User: A lysine on one of the target's strands sits between two aspartates of a nanobody. What surrounds it in this complex with a Campylobacterota lipid/polyisoprenoid-binding YceI-like domain-containing protein?

The target sequence, possibly a single domain, is: MKKIVVTALSIASLFASECSVQNLTWTAYKTPLKLGVTGSFDKIAFTQGKQCLEGAKVTINKHSVNTKNPGRDRTLDQFFFSLLKGDIVAKILKVHEKRLDVAITLNGITKTVPFTYTKDGNLIQAKGVIDIFDFQGNKALASIAKACFDKHQGKTWNDVTLTFEIAQ

The starting nanobody is: EVKLVESGGGLVQPGGSLRLSCAASGSVSDFLFIGWYRQTPGKQRDLVADIIGDDGIDYGDSVKGRFTISRDNTKNTVYLQMNSLKPEDTAVYYCYGEISIFEVYWGQGTQVTVSS

Co-folded model of the target and the binder:
Amino acid sequence: MKKIVVTALSIASLFASECSVQNLTWTAYKTPLKLGVTGSFDKIAFTQGKQCLEGAKVTINKHSVNTKNPGRDRTLDQFFFSLLKGDIVAKILKVHEKRLDVAITLNGITKTVPFTYTKDGNLIQAKGVIDIFDFQGNKALASIAKACFDKHQGKTWNDVTLTFEIAQ
Amino acid sequence: EVKLVESGGGLVQPGGSLRLSCAASGSVSDFLFIGWYRQTPGKQRDLVADIIGDDGIDYGDSVKGRFTISRDNTKNTVYLQMNSLKPEDTAVYYCYGEISIFEVYWGQGTQVTVSS
């Protein structure tokens, strides 16, 4: 029995590798040419999971939207994010060899979204796509589309590309 | 201020069942995460189950298929139905809730003991 006590367990438990999320971005699309608009959020809380990934979660204050354009940020907040129920959360439910299964809550609705990811040394880079309609976001999408009708040349797309990095 | 109060813990034989309740003083539908963690002495708290947003659910690997989390928004209560209990399920069970990025709440815990 004594070898178990050992230390092996103690060593493993003492050795918490801290990790962090960075470069969390969304890209939405406008105009018939599908031009991207990329942004993030200024208020994000990250909680790491087991071995960094499984169970890792973020909580995002939706009103902290930041596209580096204050006018656009106010328009997005007023006409899109303020119409959604609740803040945005995501949780990595399962880690596969080249895929993360990520629960994403938007508008109070939770969907499991596949993210492809790569690992380069201590950096994990992940990418996934959501459809705002899957989260019953059609009223919010119509609202921002109307508010930006001329700037979007009449077209606001429902797919959003999501990217994030985890540094181990 | 939100309070989370657990009840339903106790002593039960292996193979038995218990139902835990977590009563919230605020609306449970406002939580981004709400659910249950458990802790044995000297260990970190481990996820048992949580509800994510309105309808997402996550279970810890050791309890999948045996435990069921649910909530009743009209009673502002989250339940944990624990079936097929094993001695390794012995722990203090904590209700946990997160309303926003900086509003995290824990209950005081309820003891569950599974022993012949």

Expert: That lysine is target K91, which forms salt bridges with binder D50 and D58, numbering sequentially along each chain. The site is mostly strands, where lysines mix with threonines and nonpolar residues such as V89, and all three CDRs reach it. Every structure and outcome here is a computed prediction, and real binding may differ.

User: The first trial is S29→Q + E98→I. Binder S29 in CDR1 has no lasting contact, while E98 in CDR3 has a salt bridge to target K57 and a hydrogen bond to T59. What happens?

Expert: The pair is a better predicted binder and becomes the working design. Q29 makes no steady contact, and I98 only grazes K57 and T59. Elsewhere, binder F33 gains packing against target K91, and Y37 a hydrogen bond to K57. These might offset the lost bonds, but neither change can be credited alone.

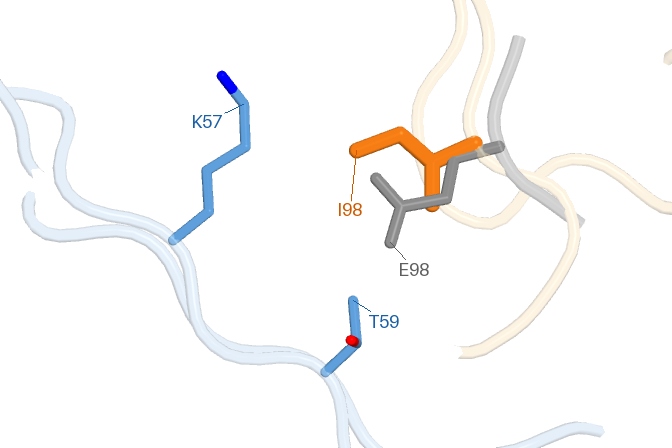
E98→I near target K57 and T59, with the old side chain gray, the new one orange and target residues blue. Each close-up shows one of several predicted models, with close polar atoms joined by dashes; only those that persist from model to model count as bonds in the text.

User: What about F33→W + D55→Y + F102→A? Binder F33 in CDR1 rests on target K57, V89 and K91, D55 in CDR2 hydrogen-bonds to T110, and F102 in CDR3 lies against A45.

Expert: Predicted binding is greatly reduced, and no reliable pose emerges. Larger rings at 33 and 55 may crowd the interface, but their effects cannot be separated from the trimming at 102.

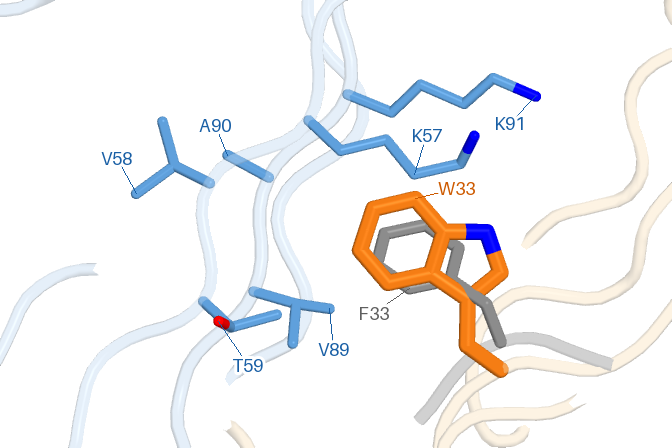
F33→W among target K57, V89 and K91.

User: And D50→L + D54→M in CDR2? Binder D50 pairs with target K91, while D54 pairs with K85 and makes a backbone hydrogen bond with G108.

Expert: This ranks far worse, with no trustworthy placement. Neither nonpolar replacement can form a salt bridge, so two target lysines probably lose a partner.

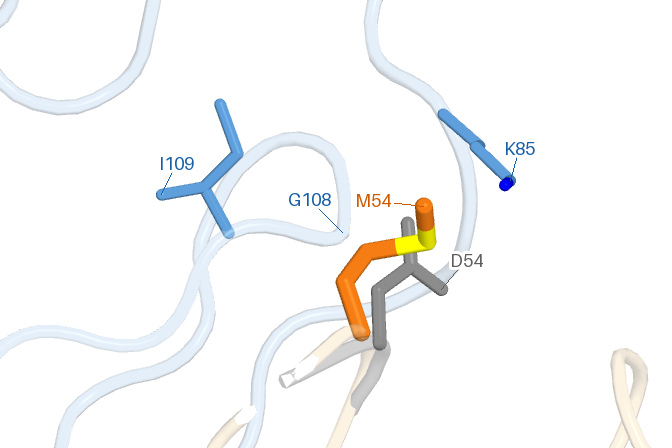
D54→M beside target K85, G108 and I109.

User: How does F33→Q fare alone, replacing the ring that lies on target K57, V89 and K91?

Expert: It is a much poorer predicted binder, and its position on the target is uncertain. A flat ring can cover valine and the hydrocarbon stems of lysines, which a flexible, polar glutamine presumably does less well.

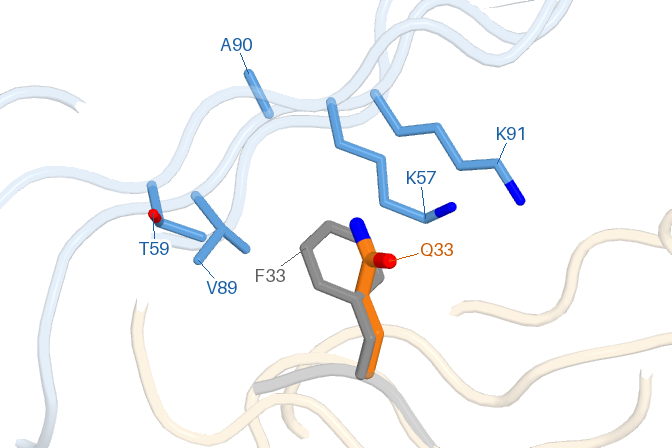
F33→Q with target K57, V89 and K91.

User: Take F33→Q + G53→Q + D54→T. Besides F33's packing and D54's bridge to target K85, this alters CDR2's G53, which brushes target T105, G108 and T110.

Expert: The modelled interaction gets far weaker, leaving no dependable pose. F33→Q does that by itself, so little can be learned about the other two changes.

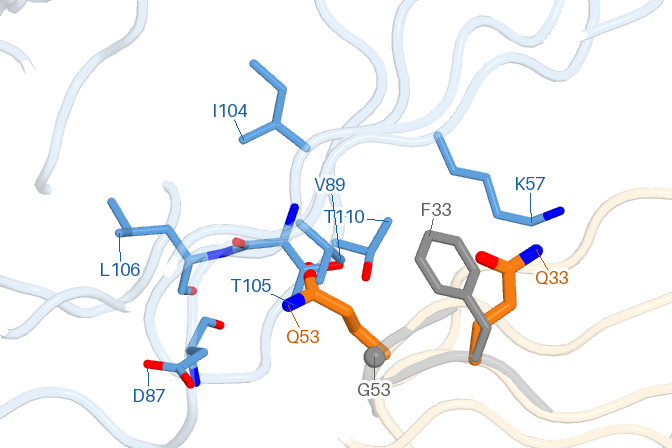
F33→Q and G53→Q near target K57, V89, T105 and T110.

User: What of F33→W + G53→H + G56→Q? Binder F33 covers the patch around target V89, and both CDR2 glycines lightly touch T110.

Expert: The combination is expected to reduce affinity sharply, and no clear binding arrangement appears. All three changes add bulk, so crowding is plausible, though it cannot be traced to one position.

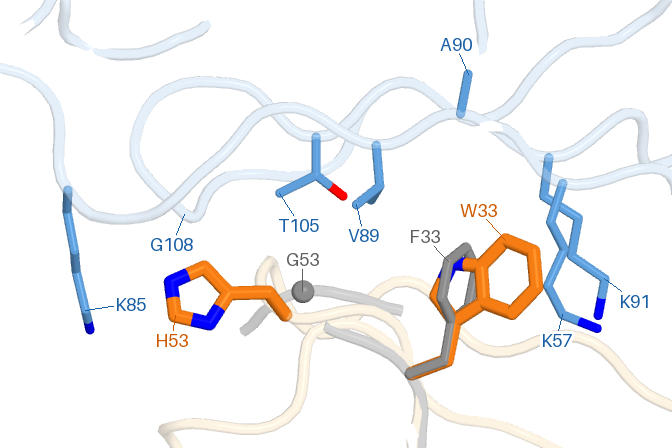
F33→W and G53→H with target V89, K91, T105 and G108.

User: Next is G53→N + F102→I. Binder G53 skims target T105, G108 and T110, and F102 leans on A45.

Expert: It ranks much worse and has no convincing pose. Glycine permits tight approaches and unusual backbone angles that asparagine may disturb, although the change at 102 could contribute.

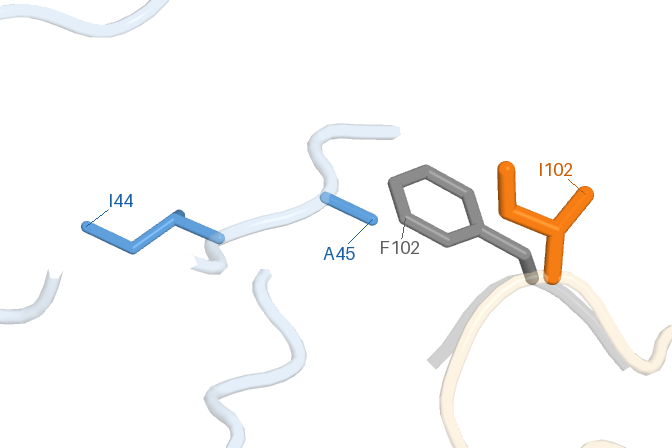
F102→I beside target I44 and A45.

User: Binder L32 in CDR1 sits against target D87 and V89. What does L32→R do?

Expert: Predicted binding falls steeply, and the complex cannot be placed with confidence. Arginine could in principle pair with D87, but it may be too long for this spot, and it brings positive charge to a lysine-rich face.

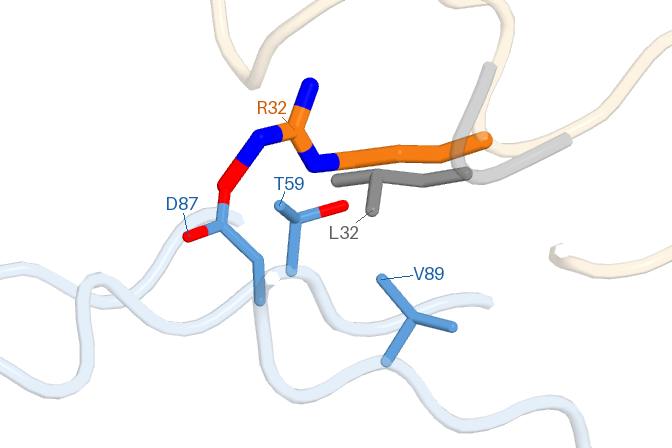
L32→R near target T59, D87 and V89.

User: And L32→W + G56→T + D58→E? Binder L32 contacts target D87 and V89, G56 grazes T110, and D58 in CDR2 bridges to K91 while resting on L93.

Expert: This is a far poorer predicted binder, without a settled pose. Glutamate keeps the charge at 58, but every replacement is larger, so a poor fit at any of them might be responsible.

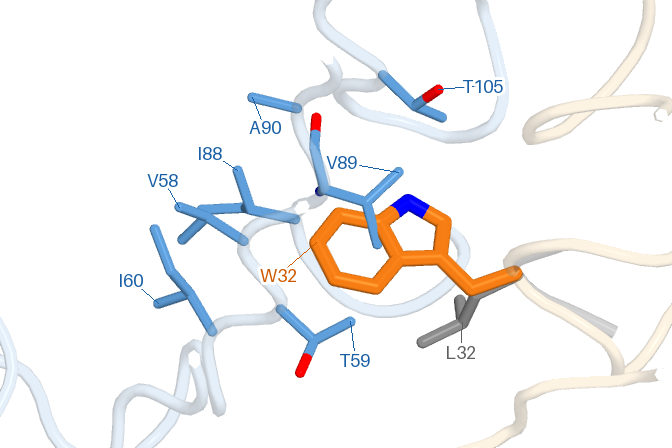
L32→W among target T59, I88 and V89.

User: What does D50→G do alone, given the binder aspartate's salt bridge to target K91?

Expert: The modelled interaction gets much weaker, and no reliable pose remains. This isolates position 50 and suggests that D58 cannot make up for the missing carboxylate. Glycine may also loosen the binder's strand.

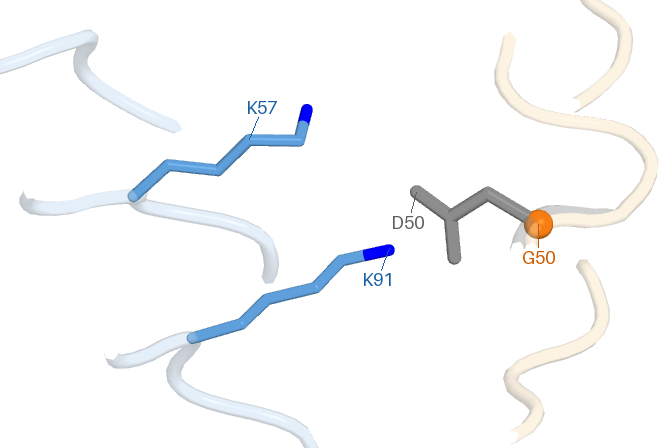
D50→G with target K57 and K91.

User: Binder I98 makes only glancing contact with target K57 and T59. How does I98→Y compare?

Expert: It ranks far worse, with the binder's placement unresolved. The light contacts do not explain this well, though a rigid aromatic ring may need more room than the position offers.

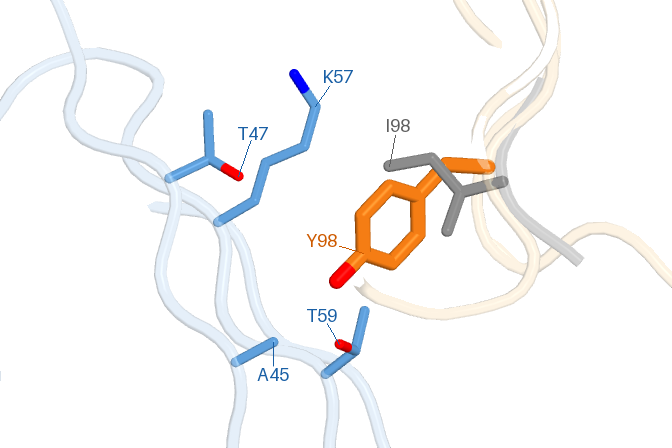
I98→Y near target A45, T47, K57 and T59.

User: And G53→Y alone, where the binder glycine lies lightly against target T105, G108 and T110?

Expert: This is expected to reduce affinity greatly, and it yields no credible pose. The glycine probably lets CDR2 lie close to the target, so its faint contact need not mean spare room.

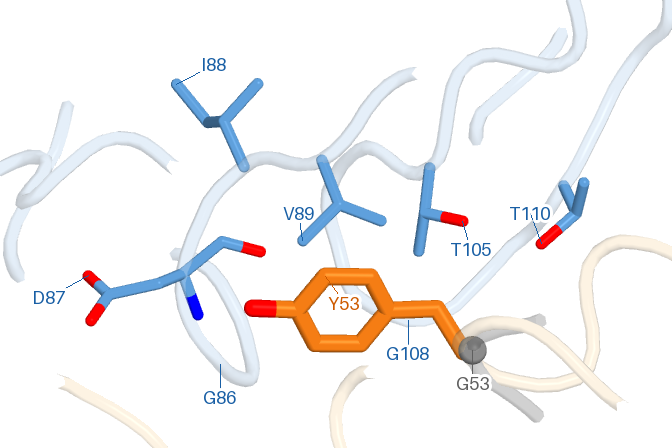
G53→Y with target T105, G108 and T110.

User: Consider D50→I + D55→W. Binder D50 pairs with target K91, and D55 hydrogen-bonds to both the side chain and backbone of T110.

Expert: Predicted binding is heavily reduced, again without a dependable pose. Every variant lacking D50 ranks far worse, which points to its charge and leaves the effect of W55 unclear.

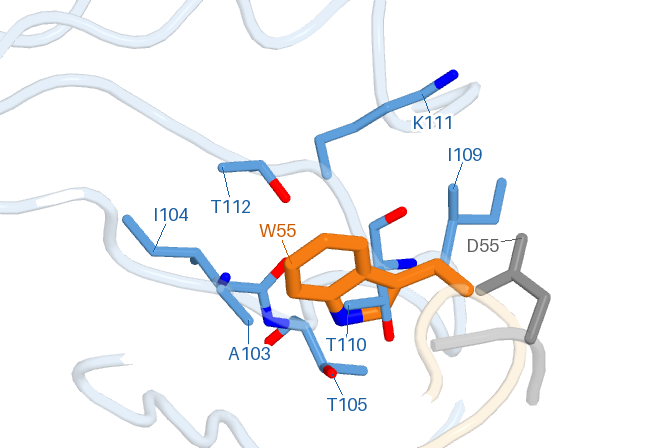
D55→W near target T105, I109 and T110.

User: What about I101→V in CDR3? The binder isoleucine rests on target K43, I44 and A45.

Expert: This is expected to enhance affinity, and it joins the working design. V101 keeps I44 and A45, leaves K43, and reaches T59, I60 and N61. Being one carbon smaller while still branched and nonpolar, it may let the loop settle closer to the strands.

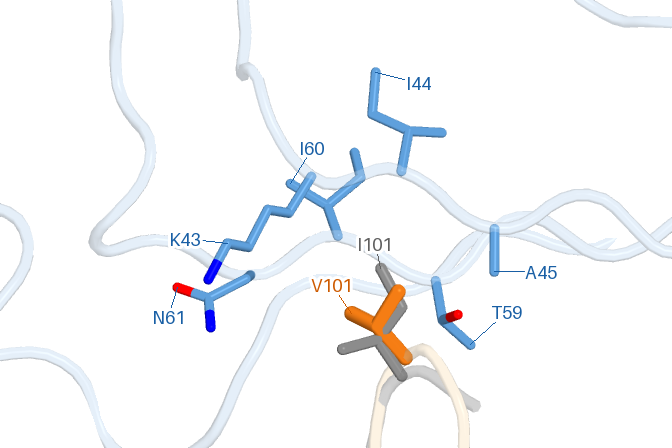
I101→V among target K43, I44, A45, T59, I60 and N61.

User: On that design, what does G53→Y + I98→E do? Binder G53 brushes target T105, G108 and T110, and I98 grazes K57 and T59.

Expert: It ranks much worse, and no trustworthy pose is found. G53→Y has a similar effect alone, so this says little about restoring the glutamate.

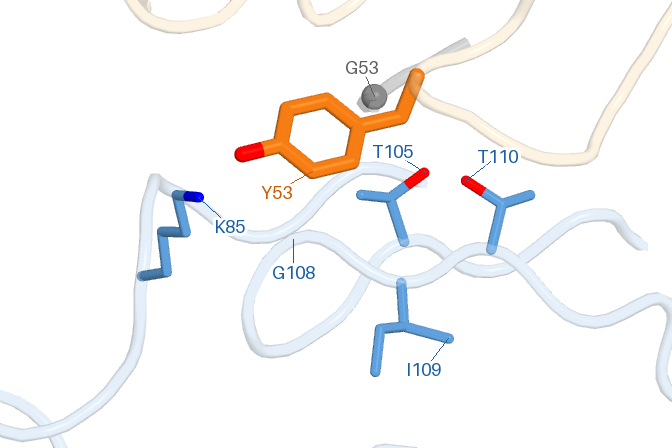
G53→Y beside target T105, G108 and T110.

User: Binder L32 now touches target T59 as well as D87 and V89. How does L32→I fare?

Expert: The modelled interaction gets far weaker, with no clear placement. The two side chains match in size and hydrophobicity, so shape is the likely issue: isoleucine branches right beside the backbone.

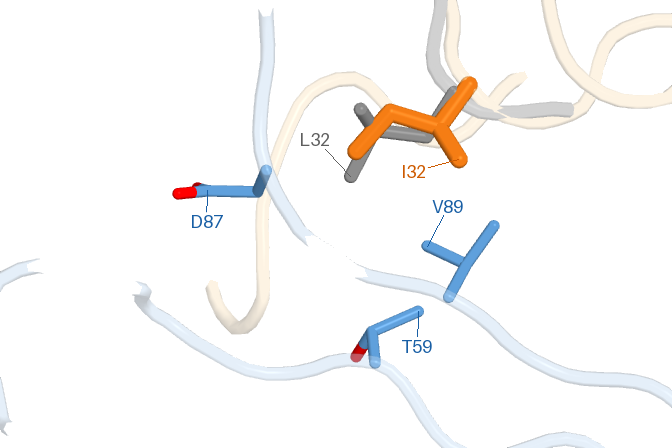
L32→I with target T59, D87 and V89.

User: And L32→N + I98→E + F102→G? Binder L32 lies on target T59, D87 and V89, I98 skims K57 and T59, and F102 now hardly reaches A45.

Expert: Predicted binding is improved, and all three changes are kept. N32 preserves leucine's packing partners and adds a hydrogen bond to D87. E98 rests on T59 and hydrogen-bonds to it, G102 lightly touches A45 and T59, and binder D30 gains a salt bridge to target K85. Asparagine branches at the same carbon as leucine, which may explain its fit, but no change here is isolated.

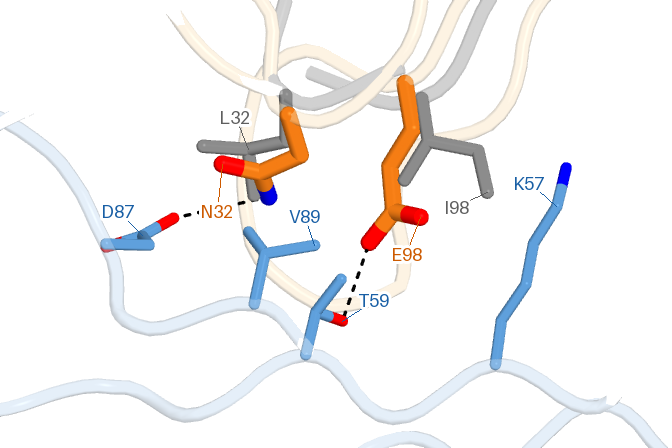
L32→N and I98→E with target K57, T59, D87 and V89.

User: Which design ranks best overall?

Expert: This latest one, a far better predicted binder than the start, with a confidently modelled interface. It carries S29→Q + L32→N + I101→V + F102→G, and position 98 is back to glutamate.

Its sequence is: EVKLVESGGGLVQPGGSLRLSCAASGSVQDFNFIGWYRQTPGKQRDLVADIIGDDGIDYGDSVKGRFTISRDNTKNTVYLQMNSLKPEDTAVYYCYGEISVGEVYWGQGTQVTVSS

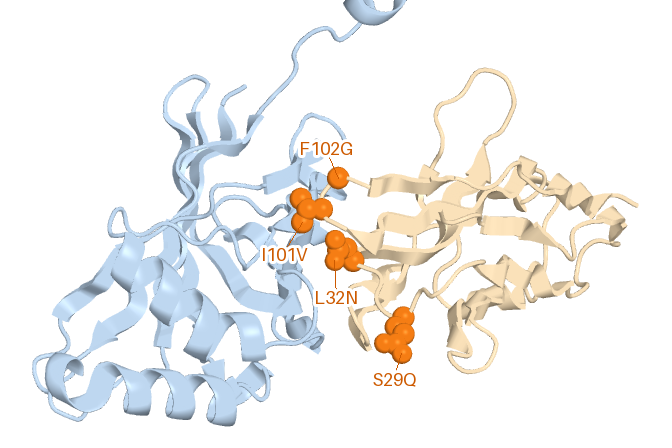
The final complex, with the target pale blue, the binder pale orange and side chains that differ from the start as orange spheres.

User: What does this target want from a binder?

Expert: The predictions favor acidic side chains facing its lysines. In the final model, binder D50 pairs with target K57 and K91, D58 with K91, D30 and D54 with K85, and framework D61 with K94. Only D50 is tested alone. Binder I52 and D55 hydrogen-bond to target T110, Y96 to K57, and E98 to T59.

For packing, they favor phenylalanine at binder 33 over target V89 and the lysine stems, and a compact valine at 101 against I44, A45 and T59. Position 32 appears to need a leucine-like shape, with asparagine also offering a bond to target D87. Glycine is the safest choice at 53, while the ring at 102 seems dispensable.

They disfavor removing the charge at 50, replacing the ring at 33 with glutamine, placing long, bulky or beta-branched residues at 32, and putting tyrosine at 53 or 98.